# Reading an antibody interface with a DUF3037 protein

The target is a DUF3037 domain-containing protein from Bacteroidales: MQGKHLYEYAVIRLVPKVEREEFFNVGVILFSKKANFIKSVCLVNEEKLKLYVSEVDRELVFAHLDVFNKICSGSKDGGPIAQLDVPERFRWLTAVRSSCIQTSRPHAGFSDDLDRTLERLFKELVL

The starting binder is an antibody Fv: VH: QVQLVQSGAEVKKPGASVKVSCKASGYTFTNYLMHWVRQAPGQGLEWMGYIRPKNGNTKYNEKFRGKATMTSDTSASTAYMELSSLRSDDTAVYYCARNTYSGLSMGYWGQGTTVTVSS VL: DIVMTQSPSTLSASVGDRVTITCKASQDILIYRAWYQQKPGKAPKLLISDGTTLQSGVPSRFSGSGSGTEFTLTISSLQPDDFATYFCQQYTEFPLTFGQGTKLEIK

Backbone model:
């Protein structure tokens, strides 16, 4: 454990219609309180999205995902939530809510290279 | 159980100042923001700003910058809001409110403190 | 500042009615919005946050819907306890702003 960072990650999900309880993975968010680290990587599979155009607007999906990423990065144009501390932003981004962009529950792990861990999780869970 | 208990009603003359307290219990005070919201008689809600007790940082609605000063005492789990140079249109109920676990929605509210400014 | 405009300002209804209150924002606020209930002499109570997420302990007859600049609070079967003033709020940008309120009165 020495030299390693405790982290939490969640899978970012596109949820076309909440009532159907269907989704597909579009990204990963990773957080480490002690390292003051938060970062997301996203890719929307356009072929999968086309299957749901009658249930969710593509433009709406990308608007929600854009704000998600701005909040994650703490961008000034991400609004008041983006101005919260790193742990607060992670709690917000991973909270259960009724939105076309949601996450899994957080999962814990240890890493000596948080960026590399994020990339690995993205390849395993999204691609 | 989260509780926010505010100081009692105040009657002040124009030009005076007033300091409203909000004592928090039932949660870790430094883990959440404390908002202040005012409501003039018969009117709606108006966000004044918040303080982050963890480090004392504040965010003000610019309308109240210079009028309101927000502070906190982490050892007492208490937030304060001071209004200076009171005018009759500062007459209102002032609420403290804590954000929900995740976000900026105000899930927990104090009972309100009525400040009346009259000569 | 984002202006939140509620309609109607006052709504008269009977127990059992389906009631809808509308809030219009001066710009797109996505899901960064909430609804509060306030009874005379009492602090506001959070009903719905983050678009349509119903708060713990709030009856299921309350629901939120809408997107972009226009969204609604619906009470599916009005109960005596629901006569109050309702406020919408946005937290898409600072300052946080509330709608002017809708007073729901017994007919």

The site is mostly helical. Target residues V67, I71, P80, I81 and W92 offer hydrophobic surface, alongside acidic D85 and E88 and basic R91 and R97. Binder residues are labelled heavy or light and numbered sequentially along each chain.

Every structure and binding effect here is computed rather than measured. Each variant is built from, and compared with, the baseline, meaning the best design so far.

## 1. Heavy R52Q and light I31L

Binding after heavy R52Q and light I31L is predicted to be weaker. In the baseline, heavy R52 in CDR-H2 forms salt bridges with target D85 and E88, while light I31 in CDR-L1 rests against target H64 and W92. The variant has no reliable pose. Losing the positive charge is a plausible cause, but the mutations cannot be separated. The starting design remains the baseline.

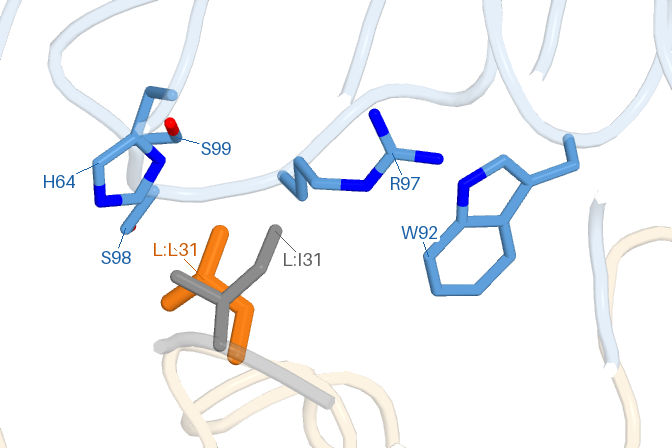
Light I31L is shown with the old side chain gray, the new one orange, and target residues including H64, W92 and R97 blue. These views use one predicted model apiece and draw its polar contacts as dashes; only those that persist from model to model count as bonds in the text.

## 2. Heavy L104I and light Y91H

The variant with heavy L104I and light Y91H behaves as a greatly improved binder in the prediction. Heavy L104 in CDR-H3 lies against target P80 and I81; isoleucine, which branches closer to the backbone, keeps the P80 contact. Light position 91 in CDR-L3 meets target I81 as either tyrosine or histidine. Elsewhere, light D50 gains a hydrogen bond to target W92, suggesting a subtly better fit. Both mutations enter the baseline.

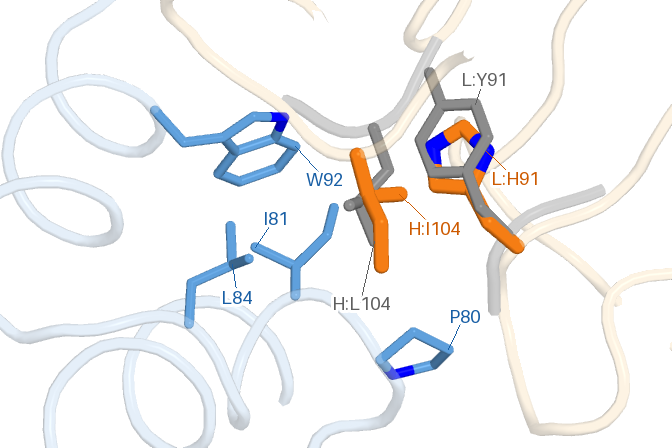
Heavy L104I and light Y91H are shown with target P80, I81, L84 and W92.

## 3. Heavy S102F and light F94Y

Heavy S102F with light F94Y is expected to make a much looser binder. In CDR-H3, phenylalanine keeps serine's contact with target R91 and also reaches A95. In CDR-L3, light F94 touches target P80 and Q83, whereas tyrosine retains only P80. Either the added bulk or the new hydroxyl may fit poorly, and neither is kept.

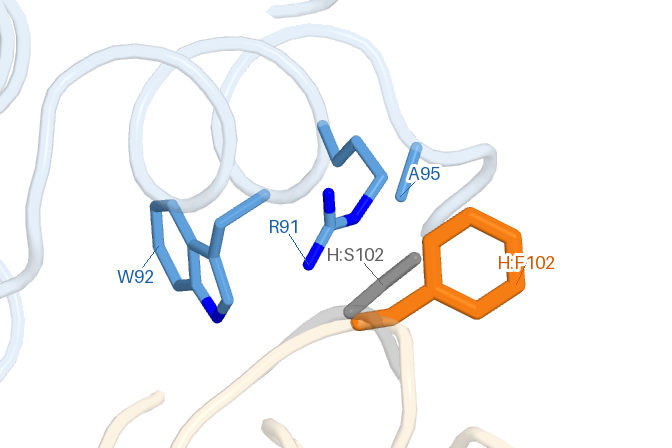
Heavy S102F appears beside target R91, W92 and A95.

## 4. Light T92S

The light T92S variant is predicted to gain affinity. This CDR-L3 position only grazes target G79 and P80, before and after. Elsewhere, light L30 picks up a contact with target V67, so removing threonine's methyl group may let the neighbouring loops settle. Serine joins the baseline.

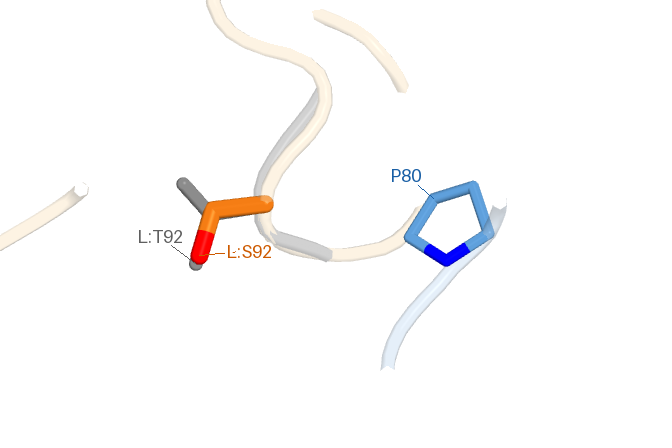
Light T92S appears beside target P80.

## 5. Heavy R52I and M106L, light L30F and T52S

As I read the prediction, heavy R52I and M106L with light L30F and T52S are a large loss for binding. Isoleucine cannot replace the salt bridges of heavy R52, and phenylalanine may crowd the place where light L30 meets target A63, H64 and V67. In the baseline, heavy M106 has no lasting target contact and light T52 only brushes target S98. Without a dependable pose for the variant, the cause stays uncertain. The baseline stands.

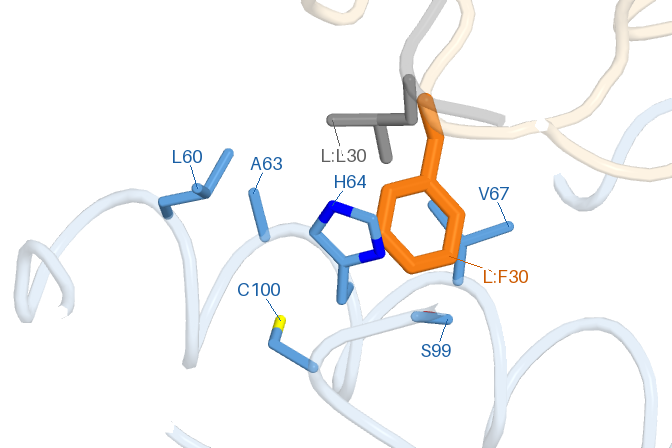
Light L30F, overlaid on the baseline pose, is shown with target A63, H64 and V67.

## 6. Light D50W

The light D50W variant is modelled to engage the target far less strongly. This CDR-L2 aspartate sits against target W92 and hydrogen-bonds to it. Tryptophan is much larger and lacks the carboxylate, so it probably disrupts that polar fit, although no trustworthy pose shows how. Aspartate stays.

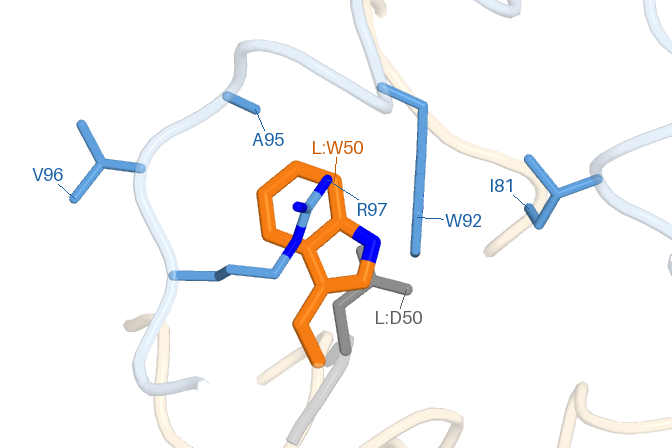
Light D50W is drawn with target I81, W92 and R97.

## 7. Heavy R52Y and light F94Y

Predicted binding after heavy R52Y and light F94Y is much weaker. Tyrosine offers no positive charge to target D85 and E88, and the light mutation again adds a hydroxyl to the ring facing target P80 and Q83. The variant cannot be placed with confidence, and either change could be responsible. Both are dropped.

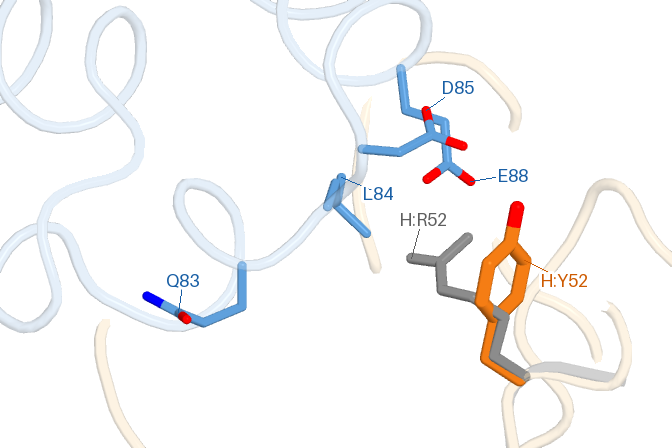
Heavy R52Y, overlaid on the baseline pose, is shown with target Q83, L84, D85 and E88.

## 8. Heavy R52L and Y101G, light L30G and I31L

The variant with heavy R52L and Y101G plus light L30G and I31L is computed to be a severely compromised binder. In the baseline, heavy Y101 in CDR-H3 leans on target R91 and makes a backbone hydrogen bond to it, while light I31 touches target W92. The new pose is unresolved, but losing the heavy R52 charge and the hydrophobic side chain of light L30 could both contribute. Nothing is carried forward.

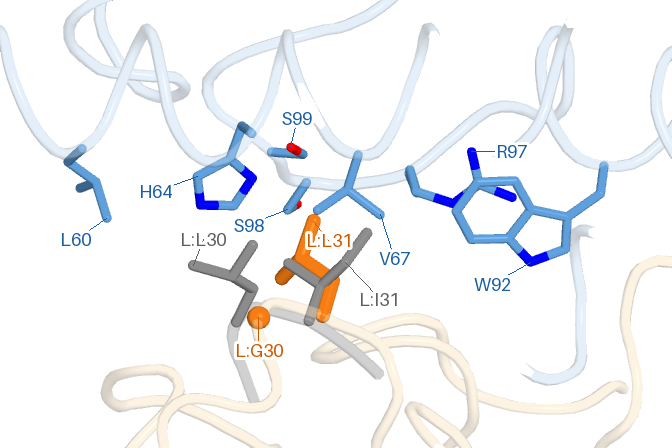
Light I31L and L30G, overlaid on the baseline pose, are shown with target H64, V67 and W92.

## 9. Heavy Y101G, S102Y and G103T, light E93I

Heavy Y101G, S102Y and G103T with light E93I are expected to loosen binding greatly. Apart from heavy Y101, these residues only skim the target: heavy S102 near target R91, W92 and A95, heavy G103 near target L84 and W92, and light E93 near target P80. Moving a glycine and adding bulk could reshape CDR-H3, though there is no reliable pose to check. The baseline is unchanged.

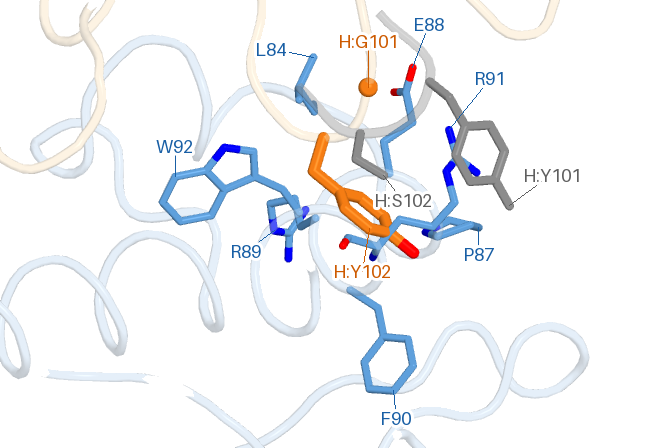
Heavy S102Y and Y101G, overlaid on the baseline pose, are shown with target E88, R91 and W92.

## 10. Heavy Y101V and light F94S

The variant with heavy Y101V and light F94S is predicted to lose much of its affinity. It adopts a different pose, in which heavy V101 has no steady partner. Light S94 contacts and hydrogen-bonds to target D57, leaving P80 and Q83, so the lost ring may have helped anchor the original pose. A new hydrogen bond need not mean a better interface, and neither mutation is kept.

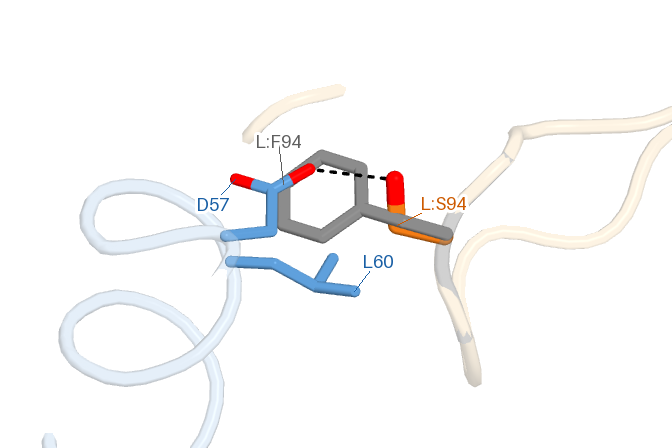
Light F94S is shown with target D57 and L60, with the baseline binder overlaid on the new pose.

## 11. Light H91Y

I read light H91Y as a non-event for predicted binding. Either ring rests on target I81. Because this reversal changes so little, heavy L104I is the likelier source of the gain in variant 2. The baseline keeps histidine.

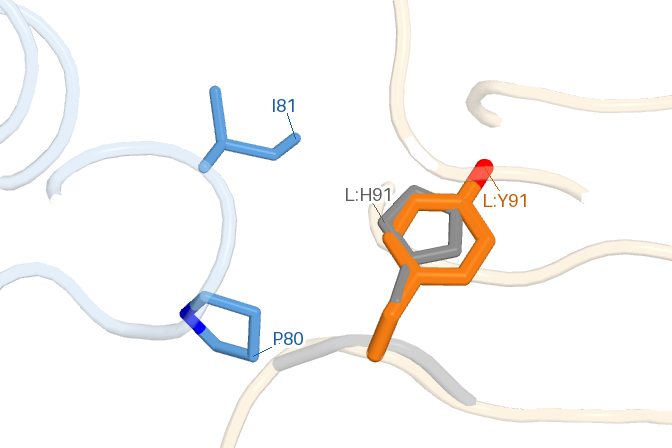
Light H91Y appears beside target P80 and I81.

## 12. Heavy Y101G, light Y32F, H91Y and S92R

With heavy Y101G and light Y32F, H91Y and S92R, the binder is modelled to engage the target more strongly. Light R92 reaches the backbone of target D77 with a hydrogen bond that serine does not make. Light F32 in CDR-L1 keeps tyrosine's contacts with target V67, I71, I81 and W92, a hydrophobic patch that plausibly suits a ring without a hydroxyl. Light Y91 leaves target I81 and only grazes P80.

Heavy G101 loses its hold on target R91, but heavy S102 now rests there, and light D50 gains a salt bridge to target R97. Heavy Y101 is therefore dispensable in this setting. No single mutation can take the credit, and all four enter the baseline.

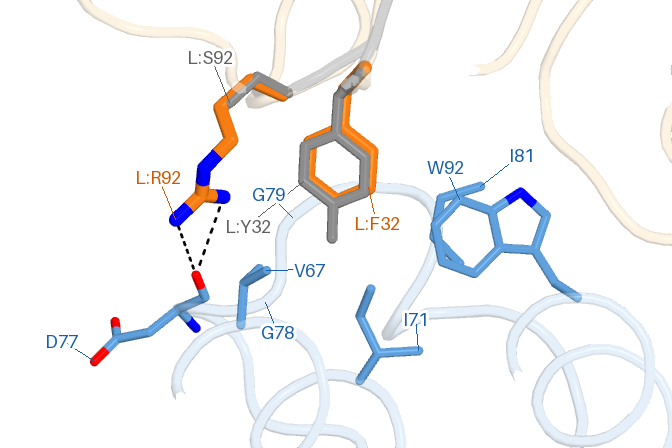
Light Y32F and S92R are drawn with target V67, I71, D77, I81 and W92.

## 13. Heavy R52Q and I104T, light L30I and E93T

Binding after heavy R52Q and I104T with light L30I and E93T is predicted to be far weaker. The pose shifts, and heavy Q52 merely brushes target L84 and E88, without salt bridges. Heavy T104 still meets target P80 and I81, light I30 trades target H64 for K70, and light T93 loses a faint contact with target P80.

Heavy N31 and Y32 gain contacts with target R91 and W92, respectively. These apparently fail to compensate, as heavy S102 also leaves target R91, light I31 leaves target W92, and light F32 leaves target I71. The baseline stands.

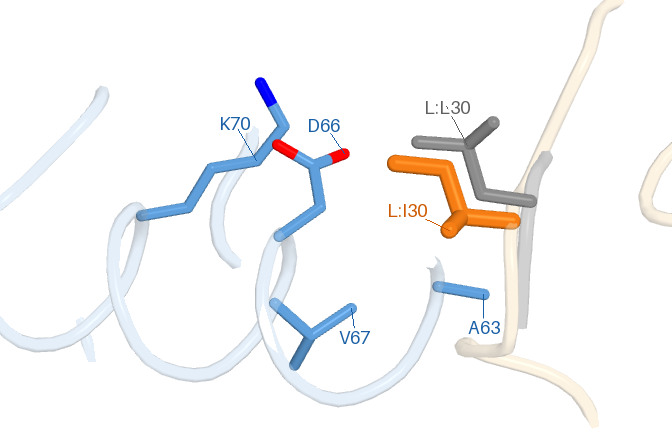
Light L30I is shown with target A63, V67 and K70, with the baseline binder overlaid on the new pose.

## 14. Heavy R52Q and light F94W

The variant with heavy R52Q and light F94W behaves as a much poorer binder in the prediction. Glutamine gives up the salt bridges and scarcely reaches target D85. Tryptophan keeps target P80 but loses Q83, and the hydrogen bond from light R92 to target D77 disappears. Lost charge and altered packing may both matter, and neither mutation is kept.

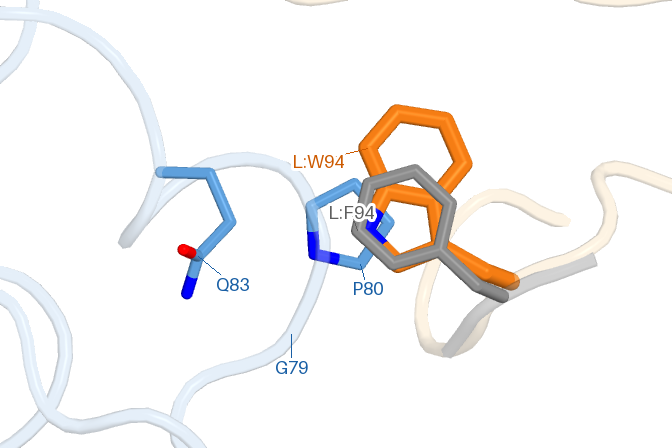
Light F94W is drawn with target G79, P80 and Q83.

## What this target wants from a binder

The best design is variant 12, with far better predicted binding than the start and a confidently modelled interface: VH: QVQLVQSGAEVKKPGASVKVSCKASGYTFTNYLMHWVRQAPGQGLEWMGYIRPKNGNTKYNEKFRGKATMTSDTSASTAYMELSSLRSDDTAVYYCARNTGSGISMGYWGQGTTVTVSS VL: DIVMTQSPSTLSASVGDRVTITCKASQDILIFRAWYQQKPGKAPKLLISDGTTLQSGVPSRFSGSGSGTEFTLTISSLQPDDFATYFCQQYREFPLTFGQGTKLEIK

It differs from the start by heavy Y101G and L104I and light Y32F and T92R.

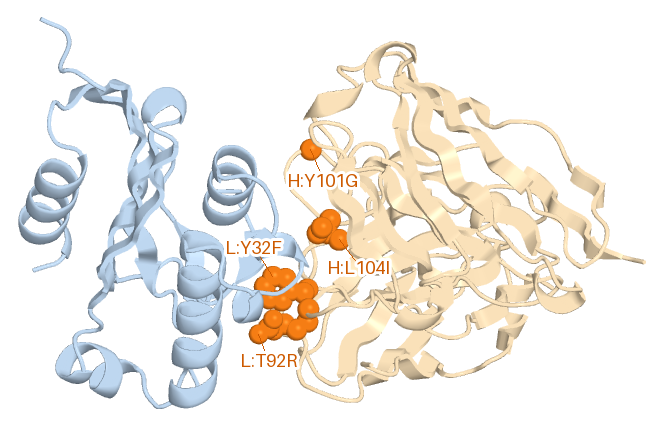
The final complex shows the target in pale blue and the binder in pale orange, with side chains that differ from the start as orange spheres.

The predictions favor hydrophobic side chains against the target's helices: light F32 on target V67, I71, I81 and W92, light L30 on target A63, H64 and V67, and light I31 on target W92. Heavy I104, light F94 and light L96 gather around target P80.

They also favor matching polar groups. Heavy R52 pairs with target D85 and E88, supported at D85 by heavy K54. Acidic light D50 meets target W92 and R97, and the long light R92 reaches the backbone of target D77. Light position 91 accepts histidine or tyrosine, and heavy position 101 can be glycine in the final combination.

The predictions argue against tryptophan at light position 50. Every variant that replaces heavy R52, light L30 or light F94, or puts an aromatic ring at heavy position 102, also fares worse, although those mutations always come with others and their individual costs remain an inference.